# Binder changes at the surface of a bacterial Fido domain

A single tryptophan marks the binding site on the target, a bacterial Fido domain-containing protein, where nonpolar helical residues are flanked by aspartates. The binder is a 63-residue miniprotein. Every structure here is computed, and each gain, loss or tie is likewise an estimate rather than a measurement.

Target sequence: MSATYLGLEDLLALADDLGVLQVRDLGLLASAAQRPATSLYGEEVYPALADKAAVVLESIVRNDPLIDGNKRLGWLSMVVFLGLNGVDLDVEDDDAYEIVISVAEGCRAWQATAAWLREHGVGD

Starting binder: MSEKEEELEKRERLQIRIAKALGLFNDGGPSLERAIRSLRYVFNRAGEVFEEDDIEFLEKMMQ

This is the structural model for those sequences.
């Protein structure tokens, strides 16, 4: 069972579509693309789809790979990632805002985001 | 519900979700041109072609 992952090229295309393609640190953007597929000793570090989605969001929103628009790219990338993997994330804008802002401020760990995603239909 | 109807609904939901995401944190939301570009890209990544009927749906939804 393999997930469909967003690569660096995908993140750059999405940032361009948002009009925020001003990269502060290309290495951080590449790391964000690679993180959800991380394995250690032959096991995925982020085995559940909700876990993978949560770390996509965290890696972009918190690590600031772009000059501007990290919140926008992070949320869009997570939604696109879920959509490519057959998950329709239907949540209210106010809840999306709260999640993204709390992640950006360092007040929400990715595990809490993953739990929230599971409550909203991101299963495994 | 038929397989064809299920596929159409999935295409429409994907458009709704992507368009909403493009507008989040973005006063005024995305332009139609940017939404078409983004959705065409995402559909192609999913192995799908973004067709004229999809553009018509997007136009109606964004109005």
């Amino acid at each position: 069972m393999s997930a469909t992952y967003l690569g660096l090229e995908d993140l750059l295309a999405l940032a361009d579509d948002l009009g925020v393609l001003q990269v502060r640190d290309l290495g951080l953007l590449a790391s964000a693309a690679q993180r959800p597929a991380t394995s250690l000793y032959g096991e995925e570090v982020y085995p559940a789809l909700a876990d993978k989605a949560a770390v996509v969001l965290e890696s972009i929103v918190r690590n600031d790979p772009l000059i501007d628009g990290n919140k926008r790219l992070g949320w869009l990338s997570m939604v696109v990632f879920l959509g490519l993997n057959g998950v329709d994330l239907d949540v209210e804008d106010d809840d999306a805002y709260e999640i993204v802002i709390s992640v950006a401020e360092g007040c929400r760990a990715w595990q809490a985001t993953a739990a929230w995603l599971r409550e909203h239909g991101v299963g495994d | 519900m038929s397989e064809k109807e299920e596929e159409l609904e999935k295409r429409e939901r994907l458009q709704i979700r992507i368009a909403k995401a493009l507008g989040l944190f973005n006063d005024g939301g995305p332009s139609l041109e940017r939404a078409i570009r983004s959705l065409r890209y995402v559909f192609n990544r999913a192995g799908e072609v973004f067709e004229e009927d999809d553009i018509e749906f997007l136009e109606k939804m964004m109005q």

The binder meets the site with two helices and the loop between them, whose L24 rests against that tryptophan, target W75. Each mutant derives from, and is compared with, the best design so far, called the incumbent. Residues belong to the binder unless assigned to the target.

## R34Q and V42A

Changing R to Q at position 34 and V to A at position 42 scores far below the starting design. Both lie in the second helix, where R34 grazes target D17, L18 and G19, and V42 rests on target V80. The mutant has no reliable modelled placement, leaving the cause unclear.

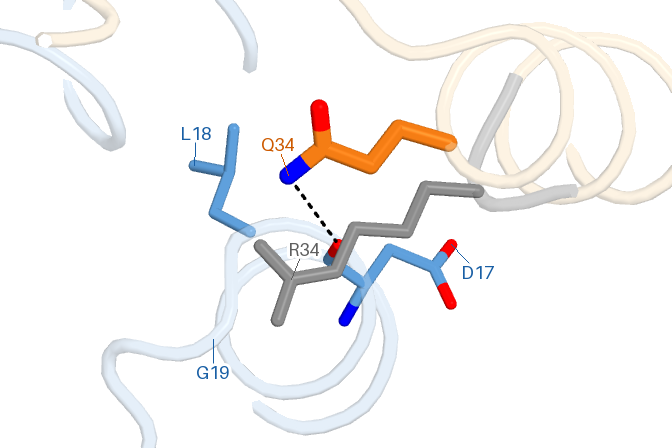
R to Q at position 34, with the old side chain gray, the new orange, and target D17, L18 and G19 blue. Only one of the repeated predictions is pictured each time, with dashes for its possible hydrogen bonds; only those that persist from model to model count as bonds in the text.

## S38T and Y41H

With S to T at position 38 and Y to H at position 41, the mutant scores far above the start and becomes the incumbent. These second-helix positions keep their hydrogen bonds to target D17 and D10, respectively, while position 41 loses contact with target A13. The contacts do not explain so large a gain.

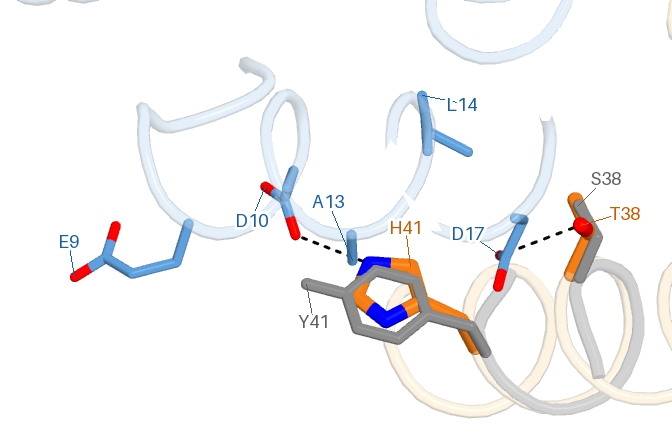
S to T at position 38 and Y to H at 41, near target D10, A13 and D17.

## R13E, L14R, R17L and R34G

Together, R to E at position 13, L to R at 14, R to L at 17 and R to G at 34 score far below the incumbent. No dependable complex emerges. Losing the first helix's salt bridges from R17 to target D88 and D90 may contribute, as may placing acidic E13 near target D88.

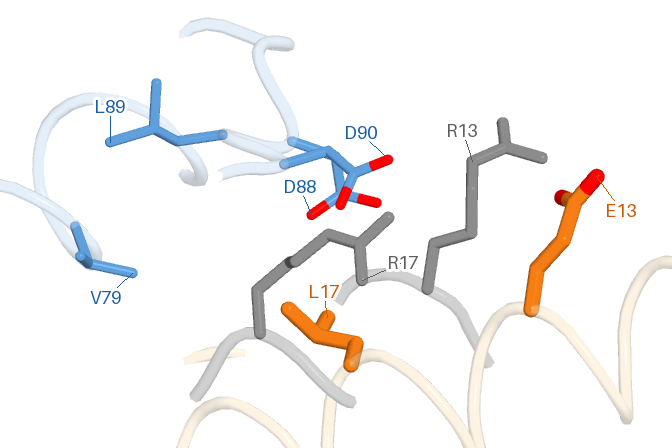
R to E at position 13 and R to L at 17, near target D88 and D90.

## L24K and A46V

Pairing L to K at position 24 with A to V at position 46 scores far below the incumbent. K24 still touches target W75 and A96 and forms a salt bridge with target D93, while second-helix V46 settles against target L84. However, F25 loses target K71 and I101, suggesting that disturbed loop packing outweighs these additions.

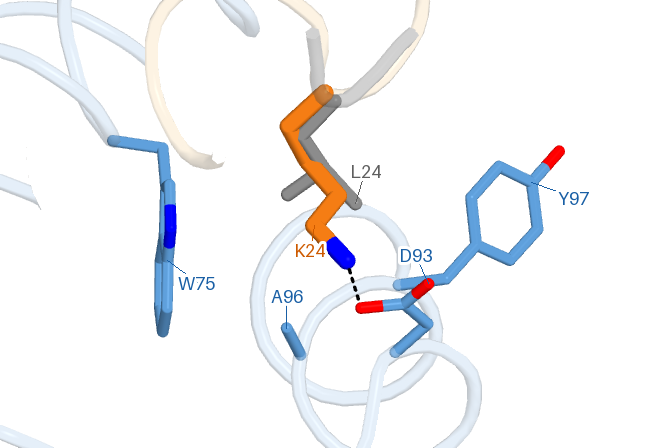
L to K at position 24, beside target W75, D93 and A96.

## L14F, L22M, R37K and F50L

The mutant with L to F at position 14, L to M at 22, R to K at 37 and F to L at 50 scores above the incumbent and replaces it. In the first helix, the larger F14 meets target G83 more fully, and M22 keeps nonpolar contact with target L18 and L76. K37 preserves salt bridges to target D16 and D17, while position 50 makes no lasting contact. Elsewhere, N26 reaches target R72 and R13 loses packing against target D88. Better surface coverage may help, but no change is isolated.

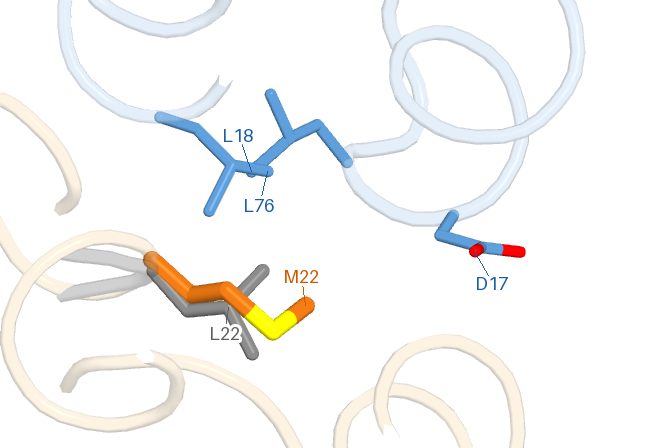
L to M at position 22, beside target L18 and L76.

## R17K, A21E, F25Y and R34F

Combining R to K at position 17, A to E at 21, F to Y at 25 and R to F at 34 scores far below the incumbent, without a credible docking. One suspect is E21, which puts a charge where a small alanine fits against nonpolar target L76 and V79.

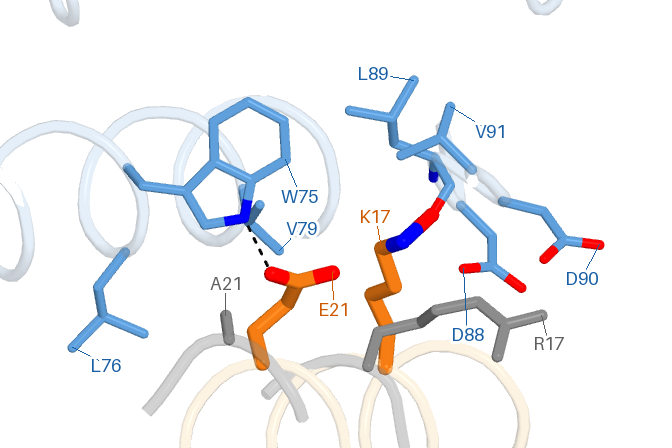
R to K at position 17 and A to E at 21, near target L76, V79, D88 and D90.

## M22K, G23A, K37R and V49E

With M to K at position 22, G to A at 23, K to R at 37 and V to E at 49, the score falls far below the incumbent's. The binder's placement becomes uncertain. G23 and V49 have no persistent target partners and R37 restores an earlier residue, so suspicion falls on introducing charge beside target L18 and L76.

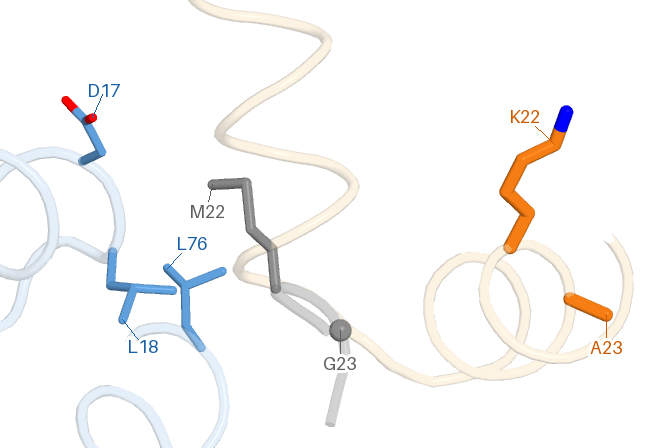
M to K at position 22 and G to A at 23, overlaid on the earlier pose near target L18 and L76.

## M22K and V42A

Changing M to K at position 22 and V to A at position 42 also scores far below the incumbent, with no trustworthy complex. Both changes plausibly weaken nonpolar packing, the first against target L18 and L76, the second against target V80, but their effects are inseparable here.

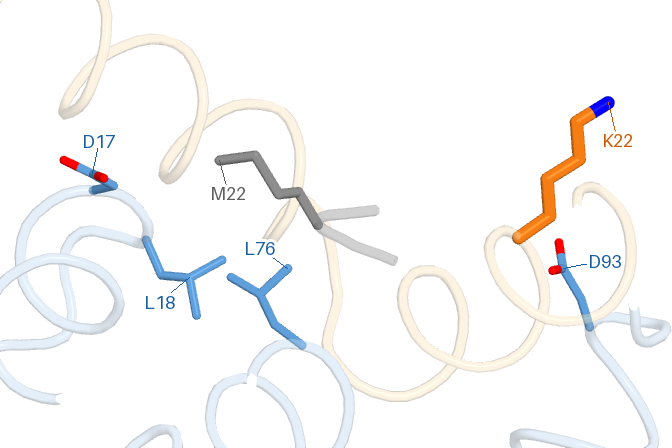
M to K at position 22, overlaid on the earlier pose near target L18 and L76.

## R13L and R45K

The mutant carrying R to L at position 13 and R to K at position 45 scores about level with the incumbent, which stays. L13 gives up a salt bridge to target D88, apparently at little cost. In the second helix, K45 reproduces arginine's salt bridge to target D10, hydrogen bond to the target Y5 backbone and packing against target L84.

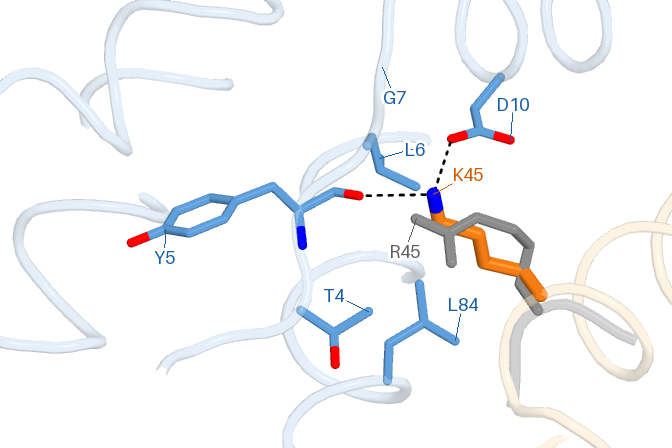
R to K at position 45, near target Y5, D10 and L84.

## R34Q and V42A

On the present background, R to Q at position 34 and V to A at position 42 score above the incumbent and are carried forward. Q34 keeps a hydrogen bond to the backbone of target D17 but loses that to target D16. A42 only brushes target V80 and L84, and R13 regains packing against target D88. These contacts hardly explain the gain, but the contrast with the first mutant shows that the pair's effect depends on the surrounding sequence.

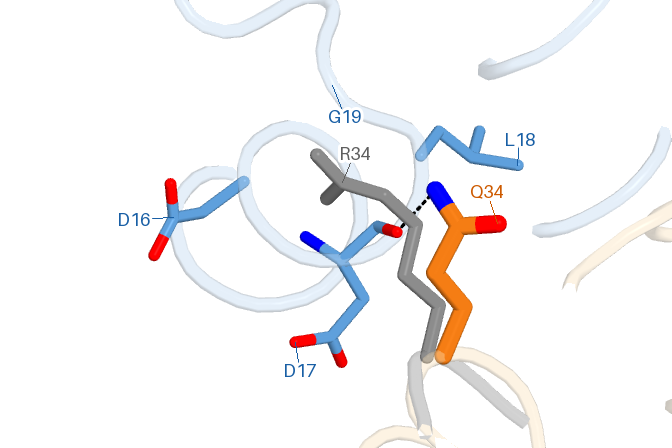
R to Q at position 34, near target D16 and D17.

## R13M, F14A, R17S and A42S

Together, R to M at position 13, F to A at 14, R to S at 17 and A to S at 42 score far below the incumbent. No convincing placement remains, perhaps because the first helix loses both its arginines facing target D88 and D90 and its ring over target G83.

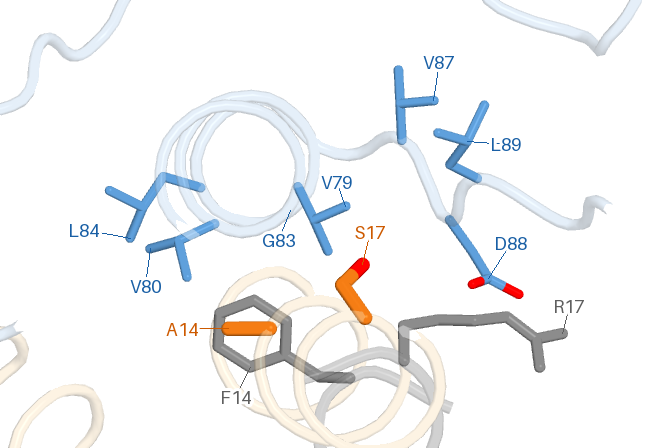
F to A at position 14 and R to S at 17, near target G83 and D88.

## M22Q and N26I

Changing M to Q at position 22 and N to I at position 26 drops the score far below the incumbent's and leaves the complex unresolved. Polarity seems mismatched twice: an amide replaces methionine beside target L18 and L76, and a hydrocarbon replaces the loop's amide beside charged target R72.

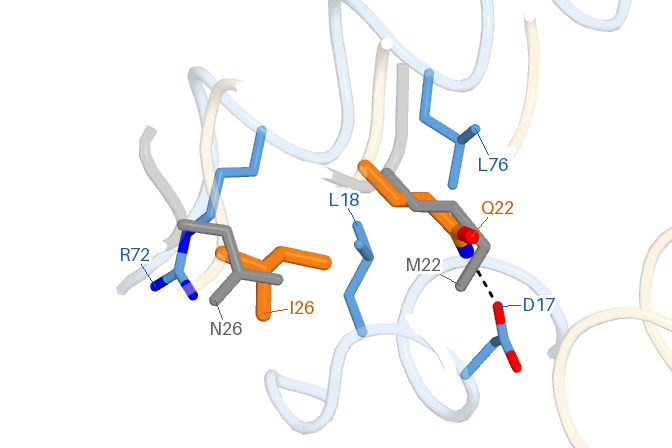
M to Q at position 22 and N to I at 26, near target L18, R72 and L76.

## F25D and T38W

With F to D at position 25 and T to W at position 38, the mutant scores far below the incumbent and cannot be placed reliably. Aspartate probably cannot replace the ring lying against target K71, R72, Y97, V100 and I101. Tryptophan may also crowd target D17, threonine's hydrogen-bond partner.

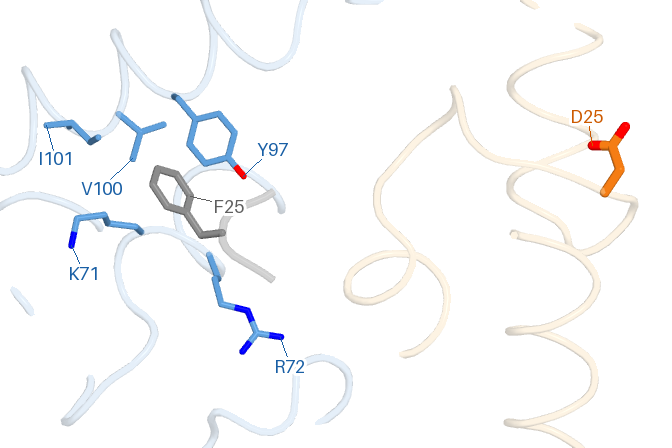
F to D at position 25, overlaid on the earlier pose near target Y97, V100 and I101.

## R17K and N26D

Pairing R to K at position 17 with N to D at position 26 scores below the incumbent. K17 keeps the salt bridge to target D90 but not to target D88, suggesting that arginine's broader charged group spans them better. D26 merely grazes target R72, and K20 loses its hydrogen bond to the target V91 backbone.

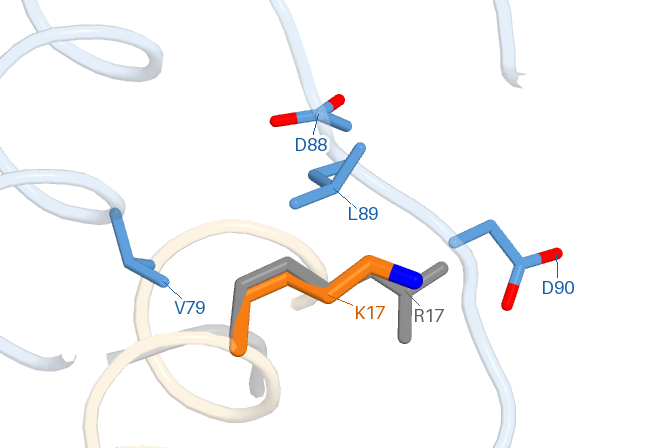
R to K at position 17, near target D88, L89 and D90.

## R17S and R45N

The combination of R to S at position 17 and R to N at position 45 scores far below the incumbent, with no assured docking. These short, neutral side chains cannot form the salt bridges to target D88, D90 and D10, which probably loosens both helices.

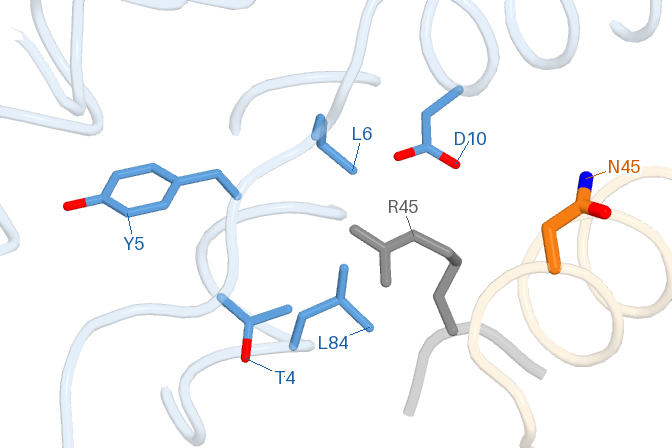
R to N at position 45, overlaid on the earlier pose near target Y5, D10 and L84.

## R17E and F25I

Changing R to E at position 17 and F to I at position 25 scores far below the incumbent. The modelled complex is unreliable. Glutamate would be expected to repel target D88 and D90, and isoleucine may fill phenylalanine's pocket poorly.

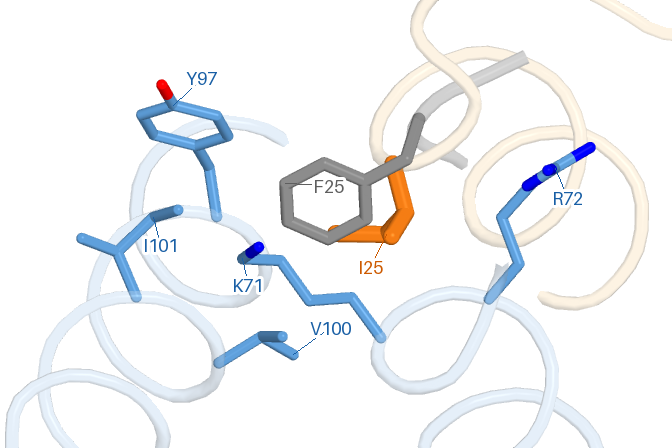
F to I at position 25, among target K71, R72, Y97, V100 and I101.

## R17H and N26E

With R to H at position 17 and N to E at position 26, the mutant scores below the incumbent. H17 still touches target D88 and D90 but trades their salt bridges for a hydrogen bond to the target L89 backbone. A new salt bridge from E26 to target R72 and extra second-helix packing apparently do not compensate.

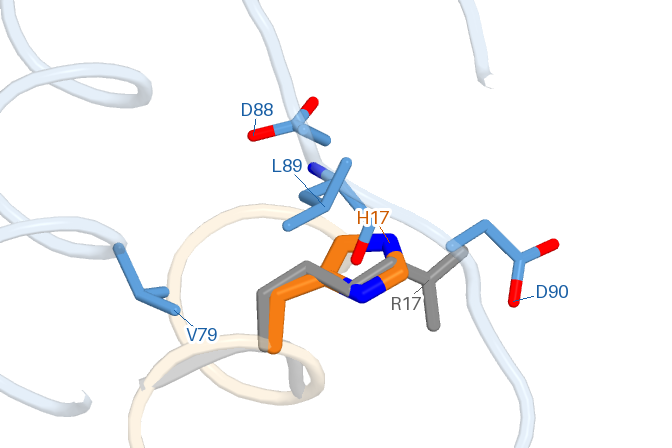
R to H at position 17, near target D88, L89 and D90.

## What the target asks of a binder

The best design is the tenth mutant, which scores far above the start and has a confidently predicted interface. Its accumulated changes give F14, M22, Q34, K37, T38, H41, A42 and L50.

Final binder: MSEKEEELEKRERFQIRIAKAMGLFNDGGPSLEQAIKTLRHAFNRAGEVLEEDDIEFLEKMMQ

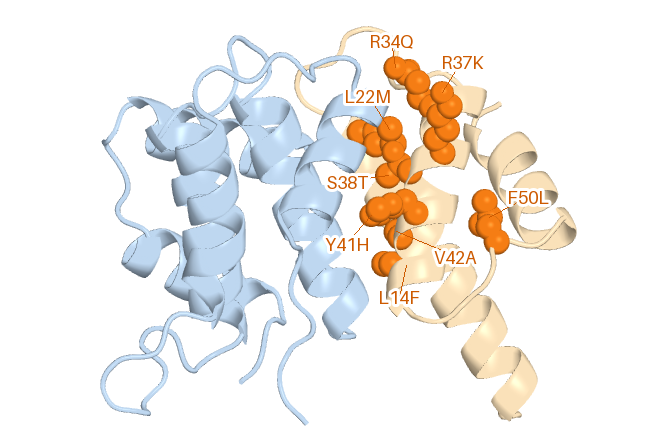
The final complex, with the target pale blue, the binder pale orange and changed side chains as orange spheres.

The predictions favor a nonpolar center: F14 over target G83, I18 on target V80, small A21 against target L76 and V79, and methionine or leucine at 22 beside target L18. In the loop, they favor L24 against target W75 and aromatic F25 against target Y97, V100 and I101.

Around this center, they favor partners for the target's aspartates: arginine at 17 for D88 and D90, hydrogen-bonding threonine at 38 for D17, and histidine at 41 with arginine or lysine at 45 for D10. They disfavor replacing R17 or F25, or placing polar or charged side chains at 21, 22 or 24. Because every mutant combines changes, each preference remains an inference that may shift with the surrounding sequence.